# Substitutions in a minibinder directed at an MmgE/PrpD family protein

The target is an MmgE/PrpD family protein from Mastigocoleus sp. MO_188.B34, and the sequence used may be a single domain of it: MNNEFTEWSQSLAEQAQKEVQQEIAMHKLNGQPIFYEEDNMLIMENPDGKRFEYRLEDGKVQIIRELDK

The starting design is a minibinder of 77 residues: QSISYKKLKFKAFRKVFKKLAKELAEKKGKNVKKVLKKADKLLDKLEKKVAKMTSMKEVDEAYQEFMQENFDYIMSN

Folding the sequences together gives this model.
């Protein structure tokens, strides 16, 4: 039984989630978009909150469409 | 340039993991410098491994395995 590992890993996950939100906020304040995947769709989110579906062609971001939201 | 969520997540993980691994090593009376030096090497390997993954499930499993391995190392040393 690994109750100490579970507590340690859960604390780490909670703190890491808080830290990543701070990193996202700082990145957006610096005028930079965030790239992520949601529902098997590649998304680029601008600092103003606008979201775009994109794909990579030869390592370059190609915008497919703007998403509602 | 732009940055992916996966890179931001790993940056956050590295920072928090080193903090908590240090605290665990201190609590258990282990050699903190040795633990953190090994952690840095393993974190660099994990970063490269995760960067190549396309599934978030695969990424989460890699993080979990990494945490278990390092926890066991700290508790043994």

Much of the site lies along a target helix that presents Phe5, Trp8, Leu12, Ala16, Val20 and Ile24 as a nonpolar stripe, bordered by acidic Glu4, Glu19 and Glu23. Helix 1 of the starting binder follows this stripe, and its helix 3 covers the end near target Phe5. The binder's N-terminal residues form backbone hydrogen bonds with Phe35 on a target strand.

All structures and outcomes described here are computed predictions, not experimental measurements. Each variant is made from the best design so far, and its substitutions are carried forward only where stated.

(1) F13Y/F71A alters binder Phe13, which touches target Leu12, and binder Phe71, which rests against target Glu4, Phe5 and Trp8. It would seem that the pair leaves predicted affinity far lower. No reliable bound structure emerges. Alanine removes an aromatic cover from the target's rings and tyrosine brings a hydroxyl toward nonpolar surface, so either could be responsible.

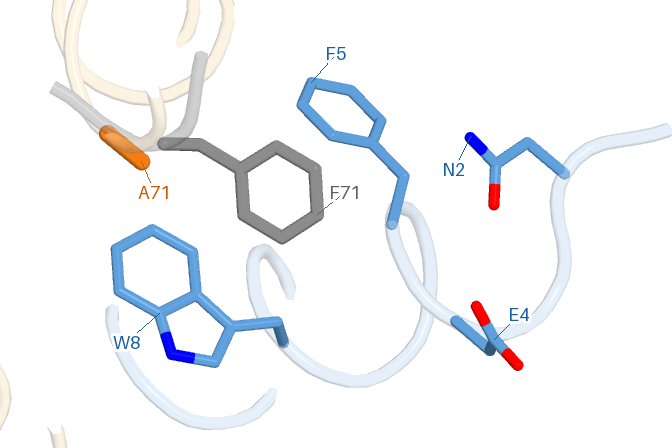
Binder F71A, with the old side chain in gray and the new one in orange, is shown beside target Asn2, Glu4, Phe5 and Trp8 in blue. Each close-up shows one of several predicted models, with close polar atoms joined by dashes; only those that persist from model to model count as bonds in the text.

(2) I3V/F17K changes binder Ile3, which contacts target His27 and pairs with the Phe35 backbone, and binder Phe17, which lies on target Trp8 and Leu12. The predicted effect on binding is a probable large impairment. The binder cannot be placed with confidence. A charge against the nonpolar stripe seems a likelier cause than the shortening at position 3, although neither is tested alone.

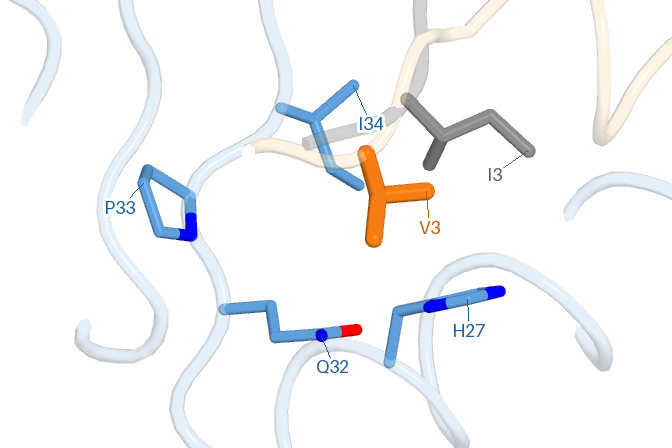
Binder I3V is shown with target His27, Gln32, Pro33 and Ile34.

(3) A12L/F13L/F17I replaces binder Ala12, which faces target Glu19 and Val20, together with binder Phe13 and Phe17, which cover the target's Trp8 and Leu12 patch. The variant behaves in the prediction as a severely compromised binder. Its docking is uncertain. All the new side chains are nonpolar, which suggests that shape matters on this face as well as hydrophobicity.

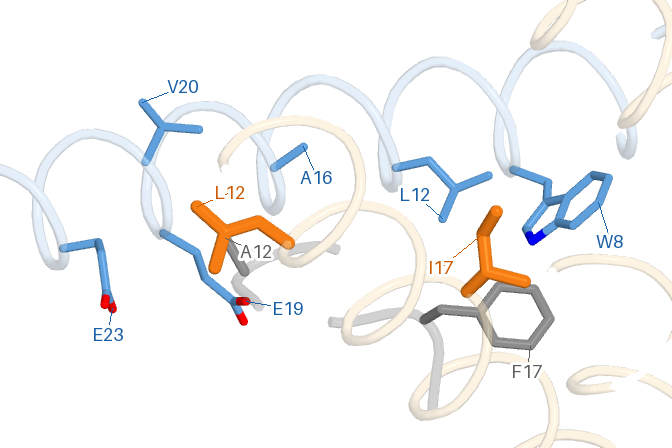
Binder A12L and F17I are shown with target Trp8, Leu12, Ala16, Glu19 and Val20.

(4) S2P/Y63M/Q64A involves peripheral binder residues: Ser2 grazes target Phe35, Tyr63 has no persistent contact, and Gln64 brushes target Phe5. Per the model, the set probably does not alter affinity. Binder Pro2 now meets target Phe35 and Val61, and binder Tyr5 reaches target Val20, while positions 63 and 64 make no lasting contact. The added packing brings no evident net benefit.

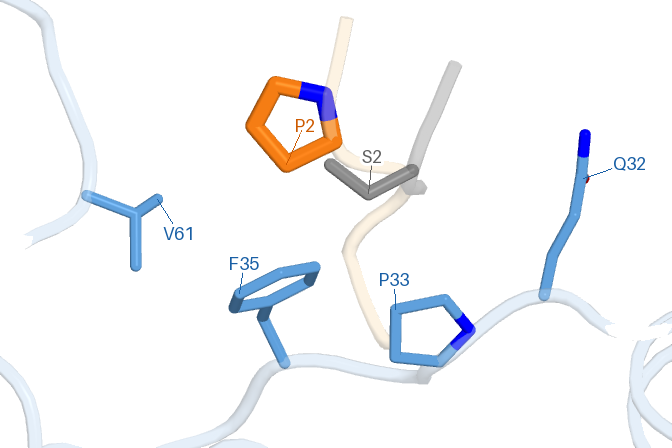
Binder S2P is shown with target Gln32, Pro33, Phe35 and Val61.

(5) F17L/F71H replaces binder phenylalanines that share target Trp8, with Phe17 also touching target Leu12 and Phe71 target Glu4 and Phe5. When the pair is introduced into the best design so far, predicted binding is weakened. No dependable complex is obtained. The smaller leucine and the more polar histidine may shield the tryptophan less well.

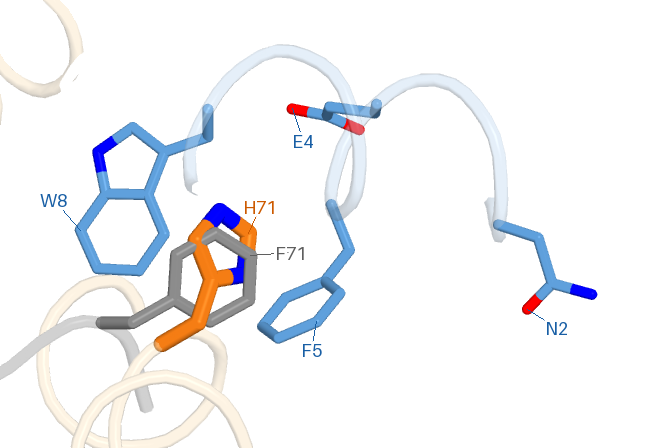
Binder F71H is shown with target Glu4, Phe5 and Trp8.

(6) Y5W/L20I alters binder Tyr5, which touches target Ile24 and bonds to the Phe35 backbone, and binder Leu20, which contacts target Leu12 and Gln15 and bonds through its backbone to target Trp8. The variant is predicted to be a far worse binder than the best design so far. Its position on the target is unresolved. A bulkier ring may crowd the strand, or the β-branched isoleucine may sit poorly in helix 1.

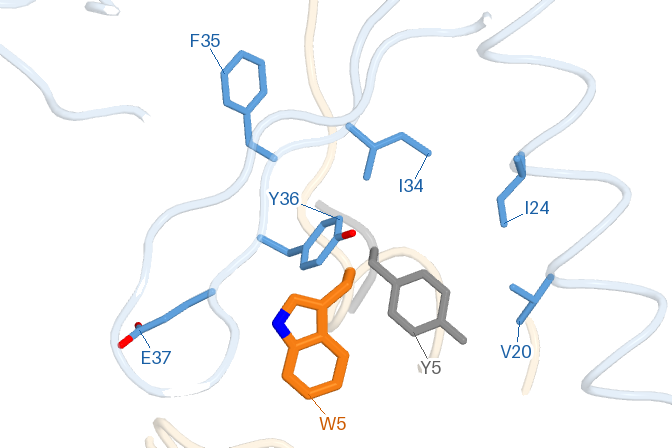
Binder Y5W is shown with target Val20, Ile24, Ile34, Phe35 and Tyr36.

(7) M67V/F71H changes binder Met67, which lies on target Phe5, Ser9 and Leu12, and binder Phe71, beside target Glu4, Phe5 and Trp8. These substitutions would seem to leave predicted affinity about where it was. Both new residues touch target Phe5 and Trp8, Val67 still reaches target Leu12, and binder Leu20 gains packing against the tryptophan. Histidine is thus tolerated here, which points to F17L as the liability in variant 5, unless Val67 compensates.

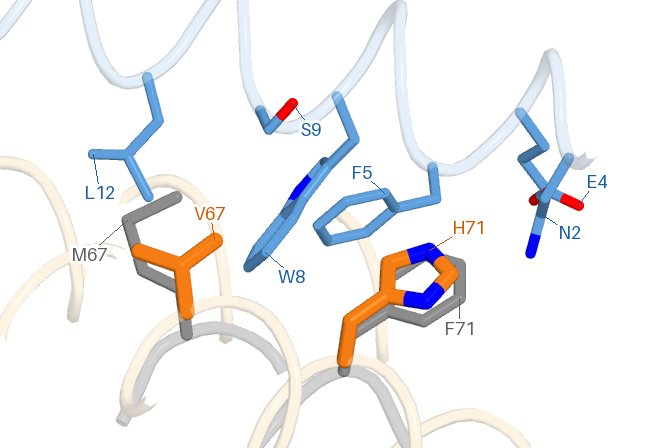
Binder M67V and F71H are shown with target Phe5, Trp8, Ser9 and Leu12.

(8) L8Y/K9I/F13Y replaces binder Leu8, seated against target Ile24 and Ile34, binder Lys9, which skims target Val20, and binder Phe13, on target Leu12. The prediction is a probable severe impairment of binding. No trustworthy arrangement of the chains results. Both tyrosines add bulk and polarity near aliphatic target residues, a plausible cost, but F13Y is no more isolated here than in variant 1.

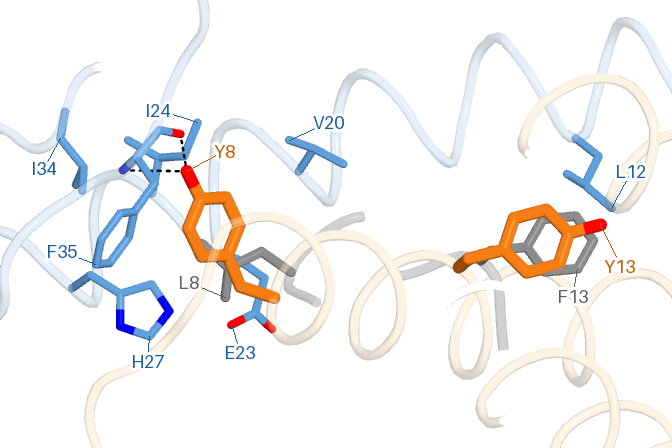
Binder L8Y and F13Y are shown with target Leu12, Val20, Ile24 and Ile34.

(9) F17I/K28V alters binder Phe17, on target Trp8 and Leu12, and binder Lys28, which forms a salt bridge with target Glu4. The variant is modelled as a heavily compromised binder. Its contacts cannot be assigned reliably. Every replacement of Phe17 has accompanied a loss, suggesting that its ring is needed, although valine at position 28 also forfeits the charge pair.

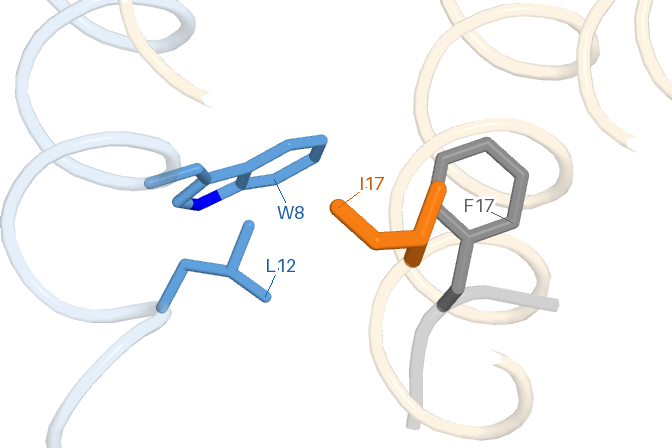
Binder F17I is shown with target Trp8 and Leu12.

(10) A12V/Q64E/Q68K changes binder Ala12, against target Glu19 and Val20, and binder Gln64 and Gln68, which respectively graze and rest on target Phe5. According to the model, affinity probably stays about the same. Binder Val12 additionally reaches target Ala16, and positions 64 and 68 keep their contacts. Binder Gln1 gains a backbone hydrogen bond to target Gln32, and binder Leu8 meets target Glu23. However, binder Lys11 loses its packing and salt bridge with that glutamate, and binder Lys15 its packing with target Glu19, so gains and losses may cancel.

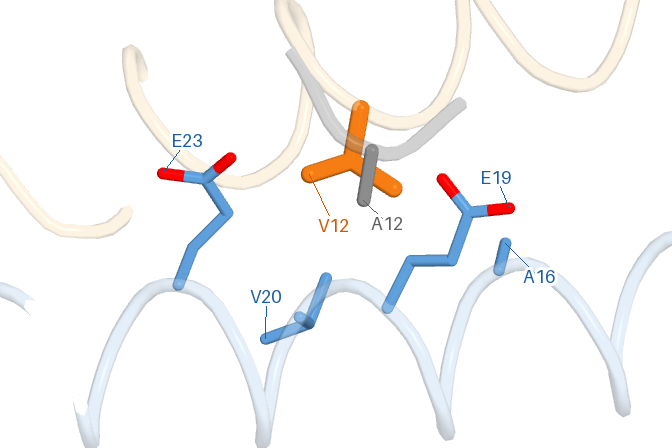
Binder A12V is shown with target Ala16, Glu19, Val20 and Glu23.

(11) S4N/L20K replaces binder Ser4, in marginal contact with target Phe35, and binder Leu20, next to target Trp8, Leu12 and Gln15. When the pair is introduced, predicted binding is improved, and both substitutions are carried forward. Binder Asn4 hydrogen-bonds to target His27 and the backbone of Pro33 and Phe35, and lies against Ile34 and Phe35. Binder Lys20 lays its aliphatic stem on target Trp8 and Leu12 and hydrogen-bonds to Ser11. Binder Gln1, Tyr5 and Leu8 also gain contact with target Val61, Ile34 and Glu23, respectively. Satisfying polar groups at the edge of the site probably helps, but the credit cannot be divided.

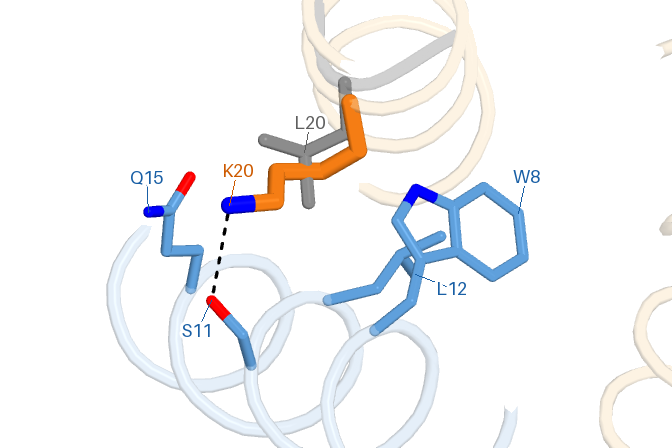
Binder L20K is shown with target Trp8, Ser11, Leu12 and Gln15.

(12) V16M/L24Y/K28N alters binder Val16, nestled among target Leu12, Gln15, Ala16 and Glu19, binder Leu24, on target Trp8, and binder Lys28, paired with target Glu4. The variant is expected to bind far worse than the best design so far. No credible complex is found. Larger residues at positions 16 and 24 could force the helices apart, and asparagine cannot preserve the salt bridge.

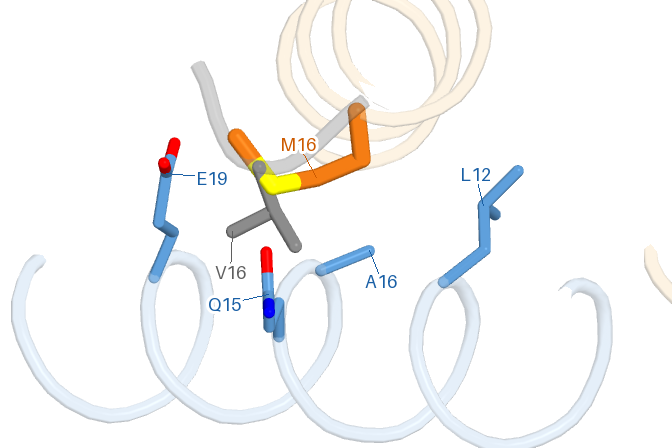
Binder V16M is shown with target Leu12, Gln15, Ala16 and Glu19.

(13) S2P/I3L changes the binder's N-terminal loop, where Ser2 grazes target Phe35 and Ile3 now only brushes target Phe35, Tyr36, Glu37 and Leu42. The pair would seem to leave predicted affinity higher, and it is retained. Binder Pro2 settles on target Leu56 and binder Leu3 on target Tyr36, while binder Gln1 leaves target Val61. Firmer nonpolar contact with the strands is a likely reason. Since S2P accompanies no gain in variant 4, Leu3 or the altered background may matter.

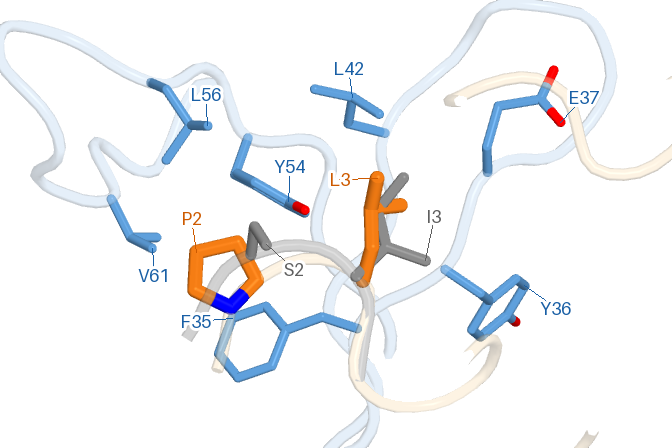
Binder S2P and I3L are shown with target Phe35, Tyr36, Leu42, Leu56 and Val61.

(14) A12I/M67K replaces binder Ala12, facing target Glu19 and Val20, and binder Met67, on target Phe5, Ser9 and Leu12. The computed effect on binding is a probable large impairment. Binder Ile12 adds contact with target Ala16, and binder Lys67 keeps the methionine's partners while hydrogen-bonding to target Ser9. These local contacts do not explain the loss. Farther away, binder Pro2 and Leu3 move from target Leu56 and Tyr36 to Phe35, His27 and Ile34, and binder Asn4 loses its bond to target Pro33. Bulk at position 12 may shift helix 1 enough to disturb that end.

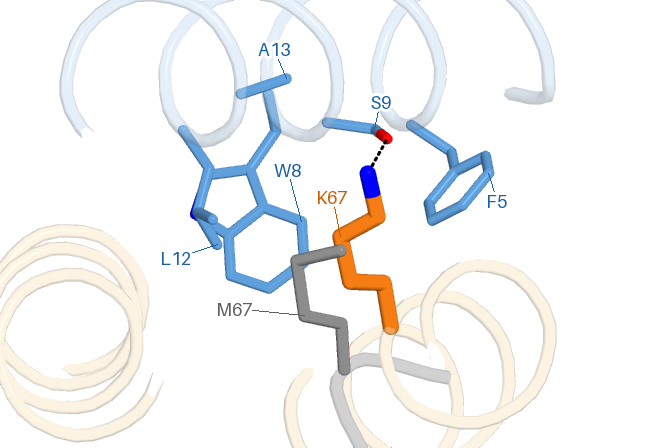
Binder M67K is shown with target Phe5, Trp8, Ser9 and Leu12.

(15) Y5F/L8Y/F71L alters binder Tyr5, on target Ile24, Ile34 and Tyr36 and backbone-bonded to Phe35; binder Leu8, on target Glu23, Ile24 and His27; and binder Phe71, on target Glu4, Phe5 and Trp8. The variant behaves in the model as a greatly compromised binder. Its placement is unreliable. L8Y recurs from variant 8 and may be too large, but the lost hydroxyl at position 5 or ring at position 71 could also contribute.

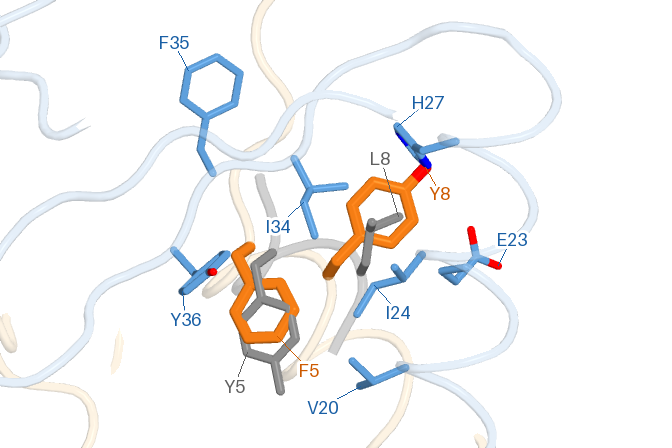
Binder Y5F and L8Y are shown with target Glu23, Ile24, His27, Ile34 and Tyr36.

(16) N4F/F71P changes binder Asn4, hydrogen-bonded to target His27, Pro33 and Phe35, and binder Phe71, over target Glu4, Phe5 and Trp8. Per the model, the pair probably lowers affinity sharply. No well-defined complex forms. Phenylalanine cannot supply side-chain hydrogen bonds, and proline removes an aromatic surface and may distort helix 3, so either might suffice.

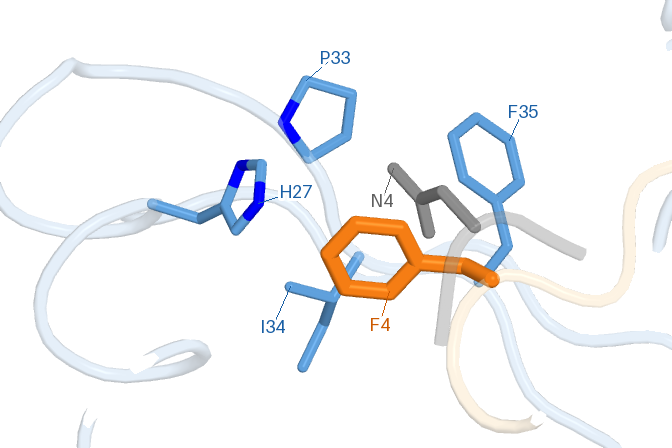
Binder N4F is shown with target His27, Pro33, Ile34 and Phe35.

(17) P2M/M67K/Q68E replaces binder Pro2, on target Leu56, binder Met67, on target Phe5, Ser9 and Leu12, and binder Gln68, on target Phe5. With these substitutions in the best design so far, predicted binding is improved, and all are carried forward. Binder Met2 spreads over target Phe35, Tyr54, Leu56 and Val61, a nonpolar patch that should suit a long, flexible side chain. Binder Lys67 and Glu68 keep the earlier packing, and the lysine hydrogen-bonds to target Ser9. No contribution is isolated, but the acceptance of Lys67 here implicates A12I in variant 14.

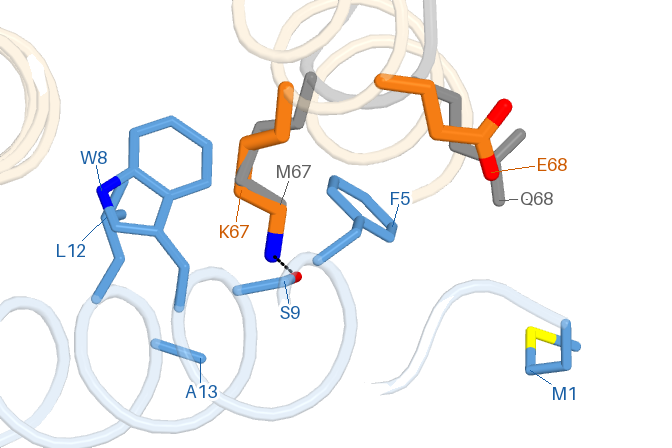
Binder M67K and Q68E are shown with target Phe5, Trp8, Ser9 and Leu12.

(18) M2I/L8K alters binder Met2, on target Phe35, Tyr54, Leu56 and Val61, and binder Leu8, against target Glu23, Ile24 and His27. The variant is predicted to be a much poorer binder than the best design so far. Its bound geometry is uncertain. Isoleucine may lack the reach of methionine, and lysine may bury a charge against target Ile24 despite the neighboring glutamate.

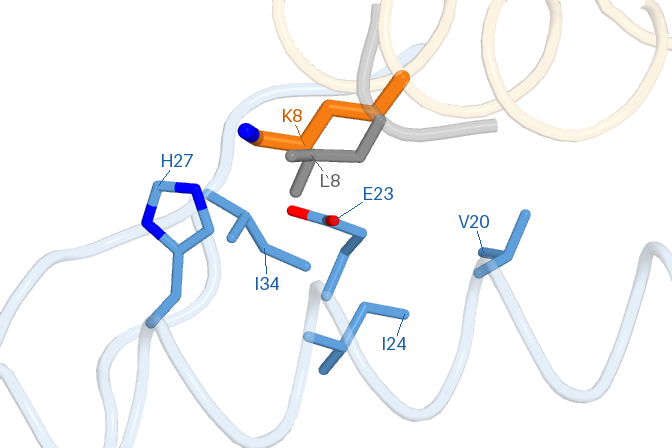
Binder L8K is shown with target Val20, Glu23, Ile24, His27 and Ile34.

The best design overall is variant 17, which differs from the start by S2M/I3L/S4N/L20K/M67K/Q68E. It is predicted to bind far better than the starting design, and its interface is modelled with confidence.

Its sequence is: QMLNYKKLKFKAFRKVFKKKAKELAEKKGKNVKKVLKKADKLLDKLEKKVAKMTSMKEVDEAYQEFKEENFDYIMSN

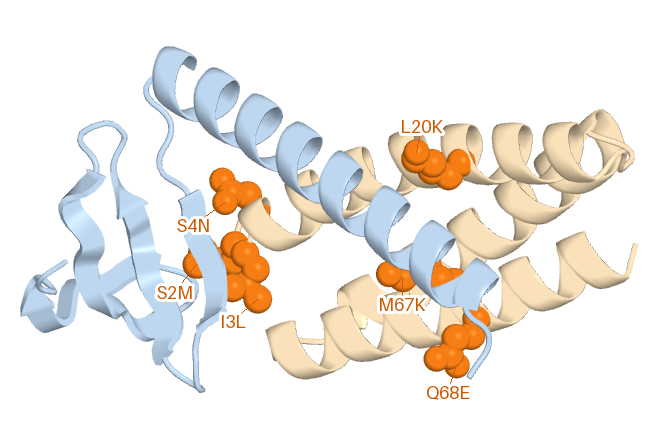
The final complex is shown with the target in pale blue, the binder in pale orange and the side chains that differ from the start as orange spheres.

The predictions favor a closely fitted nonpolar face along the target helix. On the binder, this means leucine at position 8, small residues at 12 and 16, and Phe13, Phe17 and Leu24 around target Trp8 and Leu12. Binder position 71 appears to want a ring near target Phe5 and Trp8, either phenylalanine or, alongside Val67, histidine. Binder Lys11, Lys15 and Lys28 complement target Glu23, Glu19 and Glu4.

The predicted gains come from the ends of this face. At the target strands, the favored binder has a long nonpolar residue at position 2, leucine at 3 and a hydrogen-bonding asparagine at 4, and it keeps Tyr5. At the other end, lysines at binder positions 20 and 67 combine nonpolar packing with hydrogen bonds to target Ser11 and Ser9, while position 68 accepts either charge.

The predictions disfavor variants that replace binder Phe17, put tyrosine or lysine at position 8, add a hydroxyl at 13, enlarge position 12 beyond valine, or remove the aromatic ring at 71. Because every variant combines substitutions, each of these preferences remains an inference.